Researcher: The target is a phage tail assembly protein from Oxynema: MLDREIEFTLPKGVIDASGRLHRHGTMRPITGEDEIYVTRDRRVREEPAYATFVILSRAIVELGTLDRITPQQLEELFLADFIYLQEQFNELNQELVRFSELGEW

The starting binder is this nanobody: QVQLAESGGGLVQPGGSLRLSCSASGGISSILLVGWYRQAPGKQRELVASIEWLYPSLTNYADSVKGRFTISRDNVEKRVYLEMNNLKPEDTAVYYCNAELVISSYWGQGTQVTVSS

Backbone model:
């Protein structure tokens, strides 16, 4: 059985309501169920670019003490953390995108 | 300096096909969505098709082009394509490529598509 989760460490990290910094988390591969979830999201249907936030929120298993991160919380990330998460997502889900091509056209 | 460039436009007879291509020079990071828009004279620019960057199987199409146009991405060639089939005079417009990022967006200069006898 192949390991399906990866651990990650955010470059900057997020600060929770109590003021604590969280940088460590885990991410899982997405499934067909996740695709259905994303395509049914009302905001994604109105704003297709928002799909990235919804799908990442499905893939992140935990971040610090948070066992579920919302698309809205992902909107608040430092840009460096967001780019980092996109890279981790692509690598984990086996999209064949070389590092030099990730986030770059 | 980031620049998007469209190519593949031209004059074609009704029922014909064209393939538009969009490429970028310079580095673009944190892309969310790439789309094709069109603007006919005297009309507002409208979305034709879009493709989610992180999950390219998520595509959207305007109702007027569904079944006739296909957007796709080629990671090897680093291009986004719009395959346009069964073209109609109503498809005549300047077609623009757009890359939407977290904090900004970039537009190409546009390529003319003319569908006429």
């Amino acid at each position: 059985m192949l390991d399906r989760e990866i651990e990650f460490t955010l470059p900057k990290g997020v600060i929770d309501a109590s003021g604590r910094l969280h940088r460590h988390g885990t991410m899982r591969p997405i499934t067909g169920e996740d695709e259905i979830y994303v395509t049914r999201d009302r905001r994604v249907r109105e704003e297709p670019a928002y799909a990235t936030f919804v799908i990442l929120s499905r893939a992140i298993v935990e971040l610090g003490t948070l066992d579920r991160i919302t698309p809205q919380q992902l909107e608040e990330l430092f840009l460096a953390d967001f780019i980092y998460l996109q890279e981790q997502f692509n690598e984990l889900n086996q999209e064949l995108v070389r590092f030099s091509e990730l986030g770059e056209w | 300096q980031v620049q998007l460039a469209e190519s593949g436009g031209g004059l074609v007879q009704p029922g014909g096909s064209l393939r538009l291509s969009c490429s970028a020079s310079g580095g673009i990071s944190s892309i969310l969505l790439v789309g094709w828009y069109r603007q006919a004279p005297g009309k507002q620019r409208e979305l034709v098709a879009s493709i989610e960057w992180l999950y390219p199987s998520l595509t959207n199409y305007a109702d007027s082009v569904k079944g006739r146009f296909t957007i796709s991405r080629d990671n090897v060639e680093k291009r986004v394509y719009l395959e346009m089939n069964n073209l109609k005079p109503e498809d005549t417009a300047v077609y623009y490529c757009n890359a939407e990022l977290v904090i900004s967006s970039y537009w190409g200069q546009g390529t003319q598509v003319t569908v006429s006898s």

How does it sit?

Modeller: Numbering each chain sequentially, binder L32 in CDR1 and L54 in CDR2 rest on a largely hydrophobic helical surface that includes target T52, F82 and F89. CDR2 also reaches target E35 and T39, while CDR3 meets target A49, L79 and F82. The target's terminal W105 nestles among binder residues including L4, C22, A24, W53 and V80. All structures and effects here are computed, and no experiment backs them.

Researcher: Binder E52 in CDR2 touches target A51. Does E52W leave binding intact?

Modeller: No, it is predicted to impair binding. No reliable placement emerges, perhaps because the bulky indole crowds the target helix. The starting design remains the template.

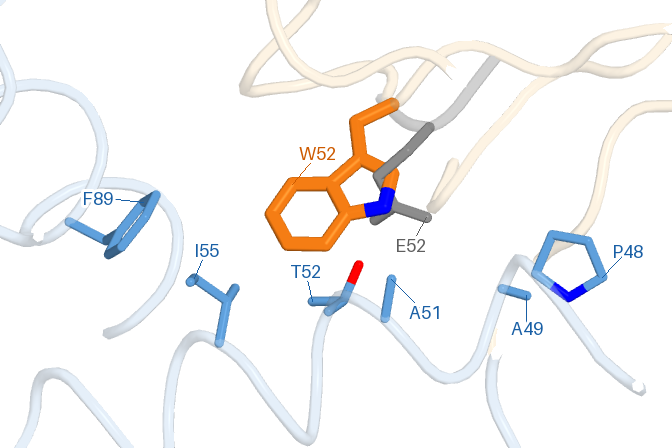
E52W, with the old side chain gray, the new one orange, and target residues including A51 and T52 blue. Each close-up shows one of several predicted models, with close polar atoms joined by dashes; only those that persist from model to model count as bonds in the text.

Researcher: Binder S30 in CDR1 lies against target I83. Tell me what S30L does to affinity.

Modeller: It lowers predicted affinity and leaves the pose uncertain. Leucine could suit an isoleucine neighbour chemically, but may not fit this loop.

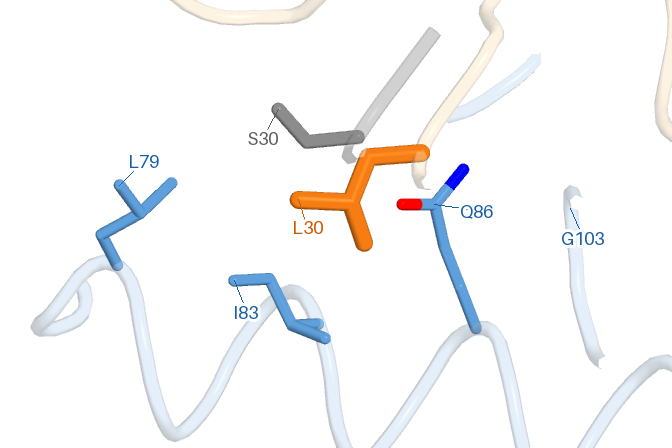
S30L beside target L79, I83 and Q86.

Researcher: Binder L58 in CDR2 contacts target T39. Does L58F make a better binder?

Modeller: No, a worse one in the prediction, with no dependable pose. A rigid ring may be too large here.

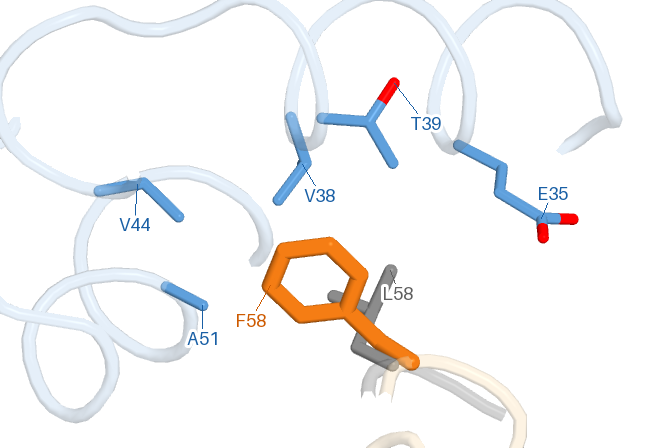
L58F near target E35, V38 and T39.

Researcher: At that same contact with target T39, can you tell me whether L58I damages the interface?

Modeller: No, binding is expected to benefit, and this candidate becomes the template. Isoleucine keeps target T39 and adds E35 and V38. Branching nearer the backbone probably fits the same hydrophobic volume more snugly against the helix.

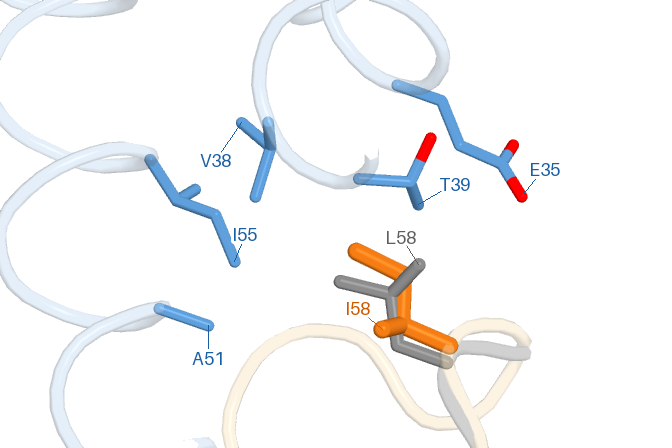
L58I with target E35, V38 and T39.

Researcher: Binder S50 in CDR2 only grazes target P48. Does binding survive S50N intact?

Modeller: No, predicted binding is severely impaired. The pose is unresolved, so I can only infer that the larger amide lacks room.

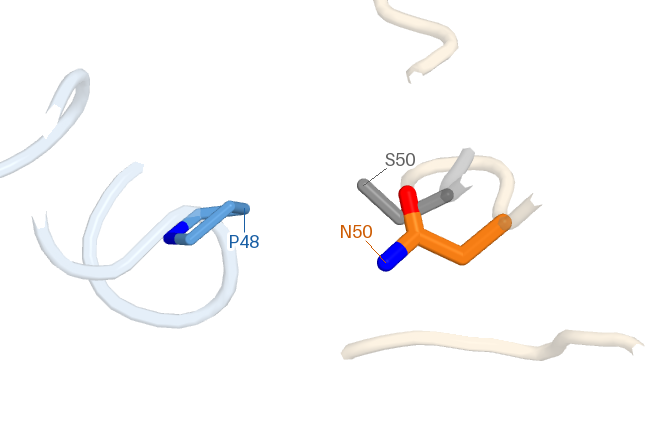
S50N beside target P48.

Researcher: Binder L32 rests on target A49, T52 and F82. What does L32Y do to affinity?

Modeller: It sharply lowers modelled affinity, and no trustworthy arrangement appears. This patch may not accommodate a long ring with a polar tip.

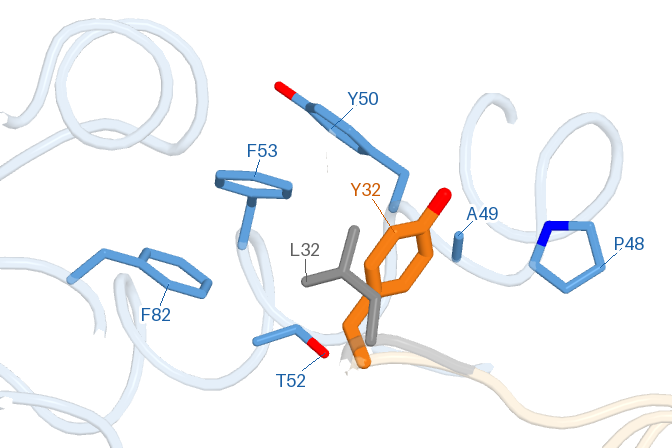
L32Y laid onto the template's pose, near target A49, T52 and F82.

Researcher: Back at binder S30, against target I83, does S30T improve the binder?

Modeller: No, it is predicted to be far worse, with uncertain placement. Since leucine also loses, the loop may need serine's small size.

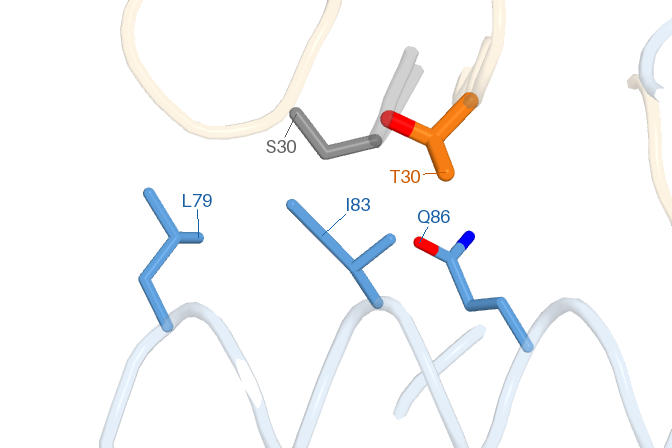
S30T near target L79, I83 and Q86.

Researcher: Binder L54 touches target T52, L56, Q86 and F89. Would L54T damage the interface?

Modeller: Yes, binding is expected to suffer greatly. New contacts cannot be assigned, but shorter, more polar threonine probably leaves this hydrophobic patch underfilled.

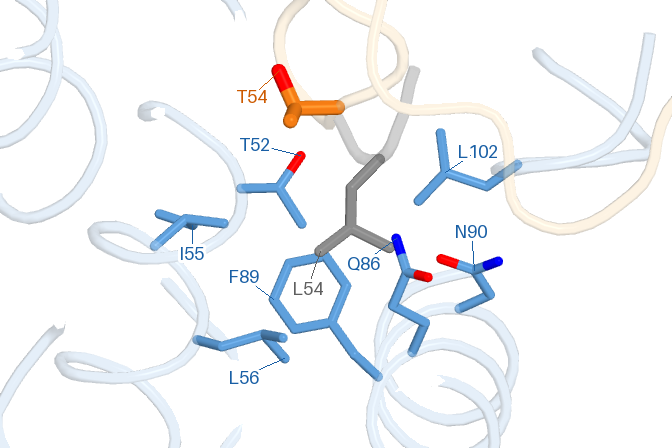
L54T among target T52, L56, Q86 and F89.

Researcher: In the current template, binder E52 touches target A51, T52 and I55, and hydrogen-bonds to that threonine. Does E52R leave binding intact?

Modeller: No, it badly impairs computed binding, without a convincing pose. Arginine's length or reversed charge could disrupt the polar contact.

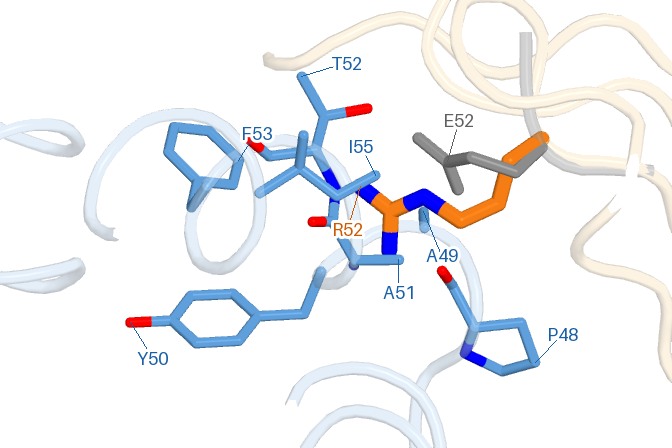
E52R laid onto the template's pose, near target A51, T52 and I55.

Researcher: Binder I28 in CDR1 shares a backbone-to-backbone hydrogen bond with target W105. Tell me how I28T affects affinity.

Modeller: Predicted affinity falls steeply, and the placement is unreliable. Threonine could make the same backbone bond, so that contact does not explain it. Isoleucine may help shape the loop.

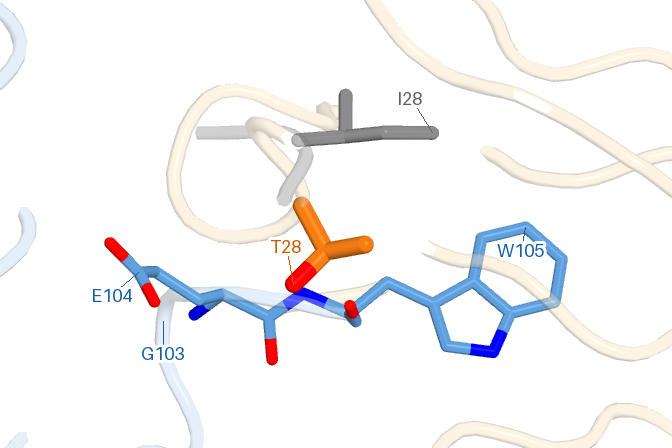
I28T laid onto the template's pose, beside target G103, E104 and W105.

Researcher: Binder L101 in CDR3 has no consistent target contact. Does L101T make a better binder?

Modeller: Yes, it is predicted to, and it joins L58I in the template. Threonine also makes no lasting contact, but the backbone of binder L32 gains a hydrogen bond to target T52. The benefit seems indirect, and its cause is unclear.

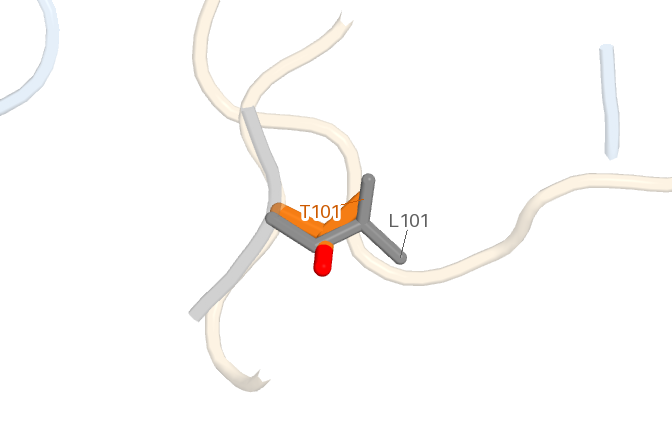
L101T, with no target residue close enough to draw.

Researcher: Besides that bond, binder L32 now touches target A49, T52, F53 and F82. Can you say whether L32V harms the interface?

Modeller: Yes, modelled binding suffers heavily. Valine keeps target A49, T52 and F82 but loses F53 and the backbone bond. Binder E52 also lets go of target T52, and binder E100 of target A49. A shorter side chain apparently unsettles its neighbours too.

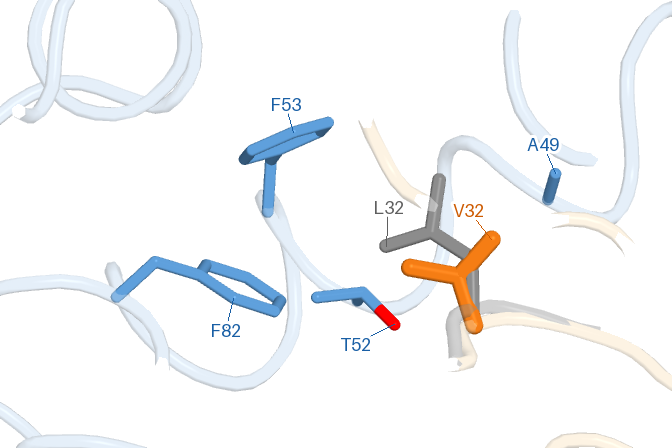
L32V with target A49, T52, F53 and F82.

Researcher: Binder E52 still meets target A51 and I55 and bonds to target T52. Does E52H preserve binding?

Modeller: No, predicted binding is much weaker. Histidine touches target A51 and hydrogen-bonds to target T52, including its backbone, but loses target I55. Binder Y55 trades target F89 for I55, binder I58 loses target E35, and binder L32 loses its backbone bond. The ring may fit awkwardly despite its hydrogen bonds.

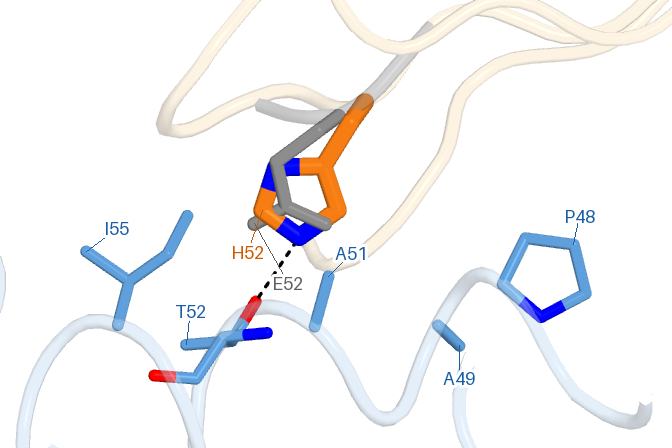
E52H near target A51, T52 and I55.

Researcher: Starting from those same glutamate contacts, what does E52N do to affinity?

Modeller: It leaves expected affinity about unchanged, so the template keeps glutamate. Asparagine hydrogen-bonds to target T52 and the backbone of target P48. The surrounding shifts seen with histidine recur, so they alone cannot explain histidine's result. Here binder L54 also gains target T52, and binder I58 gains target P48, which may compensate.

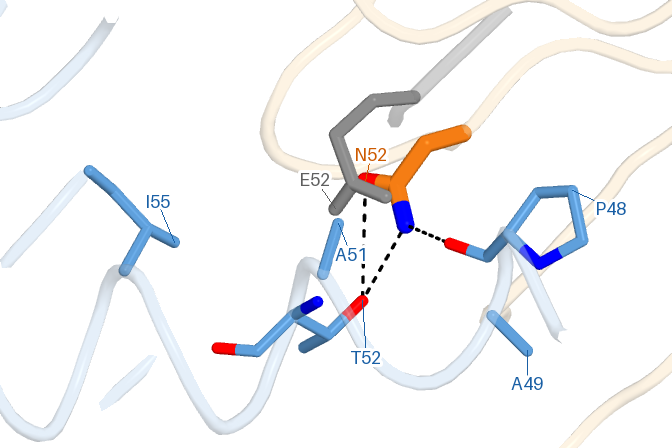
E52N near target P48, A51 and T52.

Researcher: Returning to binder L32, among target A49, T52, F53 and F82, does L32R give a better binder?

Modeller: No, a much worse one by prediction, with no credible pose. Burying a long, charged side chain in this mostly nonpolar patch is probably costly.

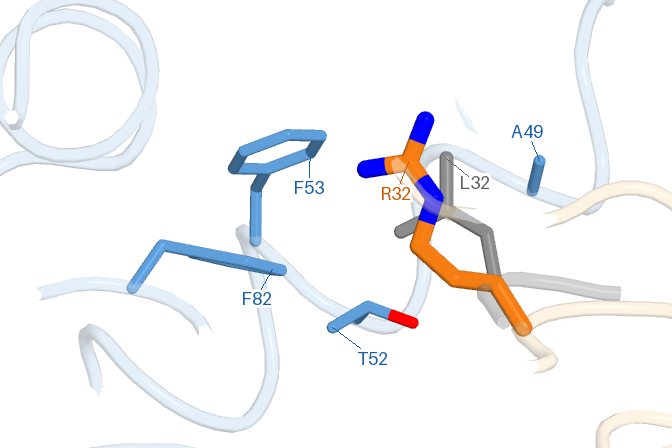
L32R among target A49, T52, F53 and F82.

Researcher: Binder Y55 in CDR2 contacts target I30, E35 and F89. Would you tell me whether Y55L damages the interface?

Modeller: No, predicted binding benefits, and the substitution enters the template. Leucine lies against target E35, V38 and I55. Binder L54 gains target T52, and binder S29 takes over target I83 from binder S30, while binder L32 and E52 lose their hydrogen bonds to target T52. Closer packing by the smaller side chain may outweigh those bonds.

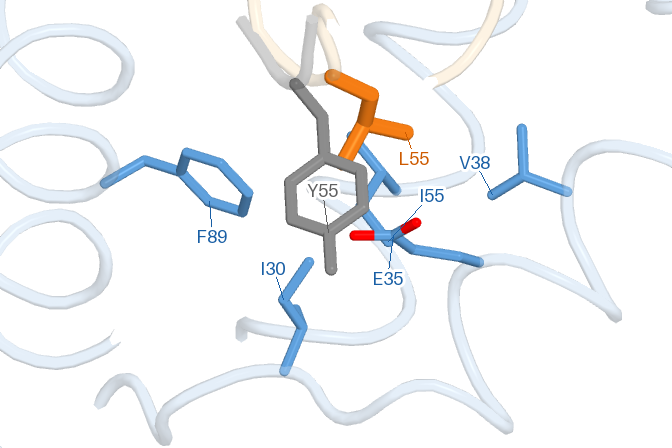
Y55L with target I30, E35, V38, I55 and F89.

Researcher: Which candidate is best overall?

Modeller: The one carrying L58I, L101T and Y55L: QVQLAESGGGLVQPGGSLRLSCSASGGISSILLVGWYRQAPGKQRELVASIEWLLPSITNYADSVKGRFTISRDNVEKRVYLEMNNLKPEDTAVYYCNAETVISSYWGQGTQVTVSS

Its predicted binding is far better than the starting design's, though confidence in the interface is only moderate.

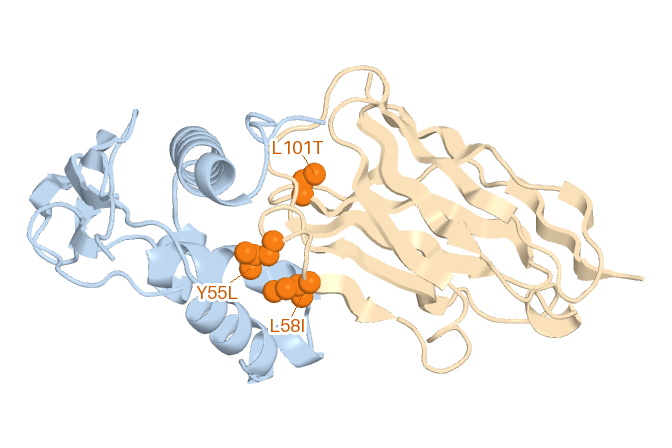
The final complex, with the target pale blue, the binder pale orange, and the side chains from Y55L, L58I and L101T as orange spheres.

Researcher: What does this target want from a binder?

Modeller: The predictions favor well-fitted aliphatic side chains on its helices. That means leucine at binder 32 against target A49, T52, F53 and F82, leucine at binder 54 against target L56 and F89, leucine at binder 55 against target V38 and I55, and isoleucine at binder 58 beside target T39. The framework's hold on target W105 and binder S57's hydrogen bond to target E35 appear in both starting and final designs, though neither is tested directly.

Elsewhere on the binder, they favor small serines at 30 and 50, isoleucine at 28, threonine over leucine at 101, and a modestly sized polar residue, glutamate or asparagine, at 52. They disfavor aromatic rings at 32, 52 and 58, arginine at 32 or 52, and shortening the leucines at 32 and 54.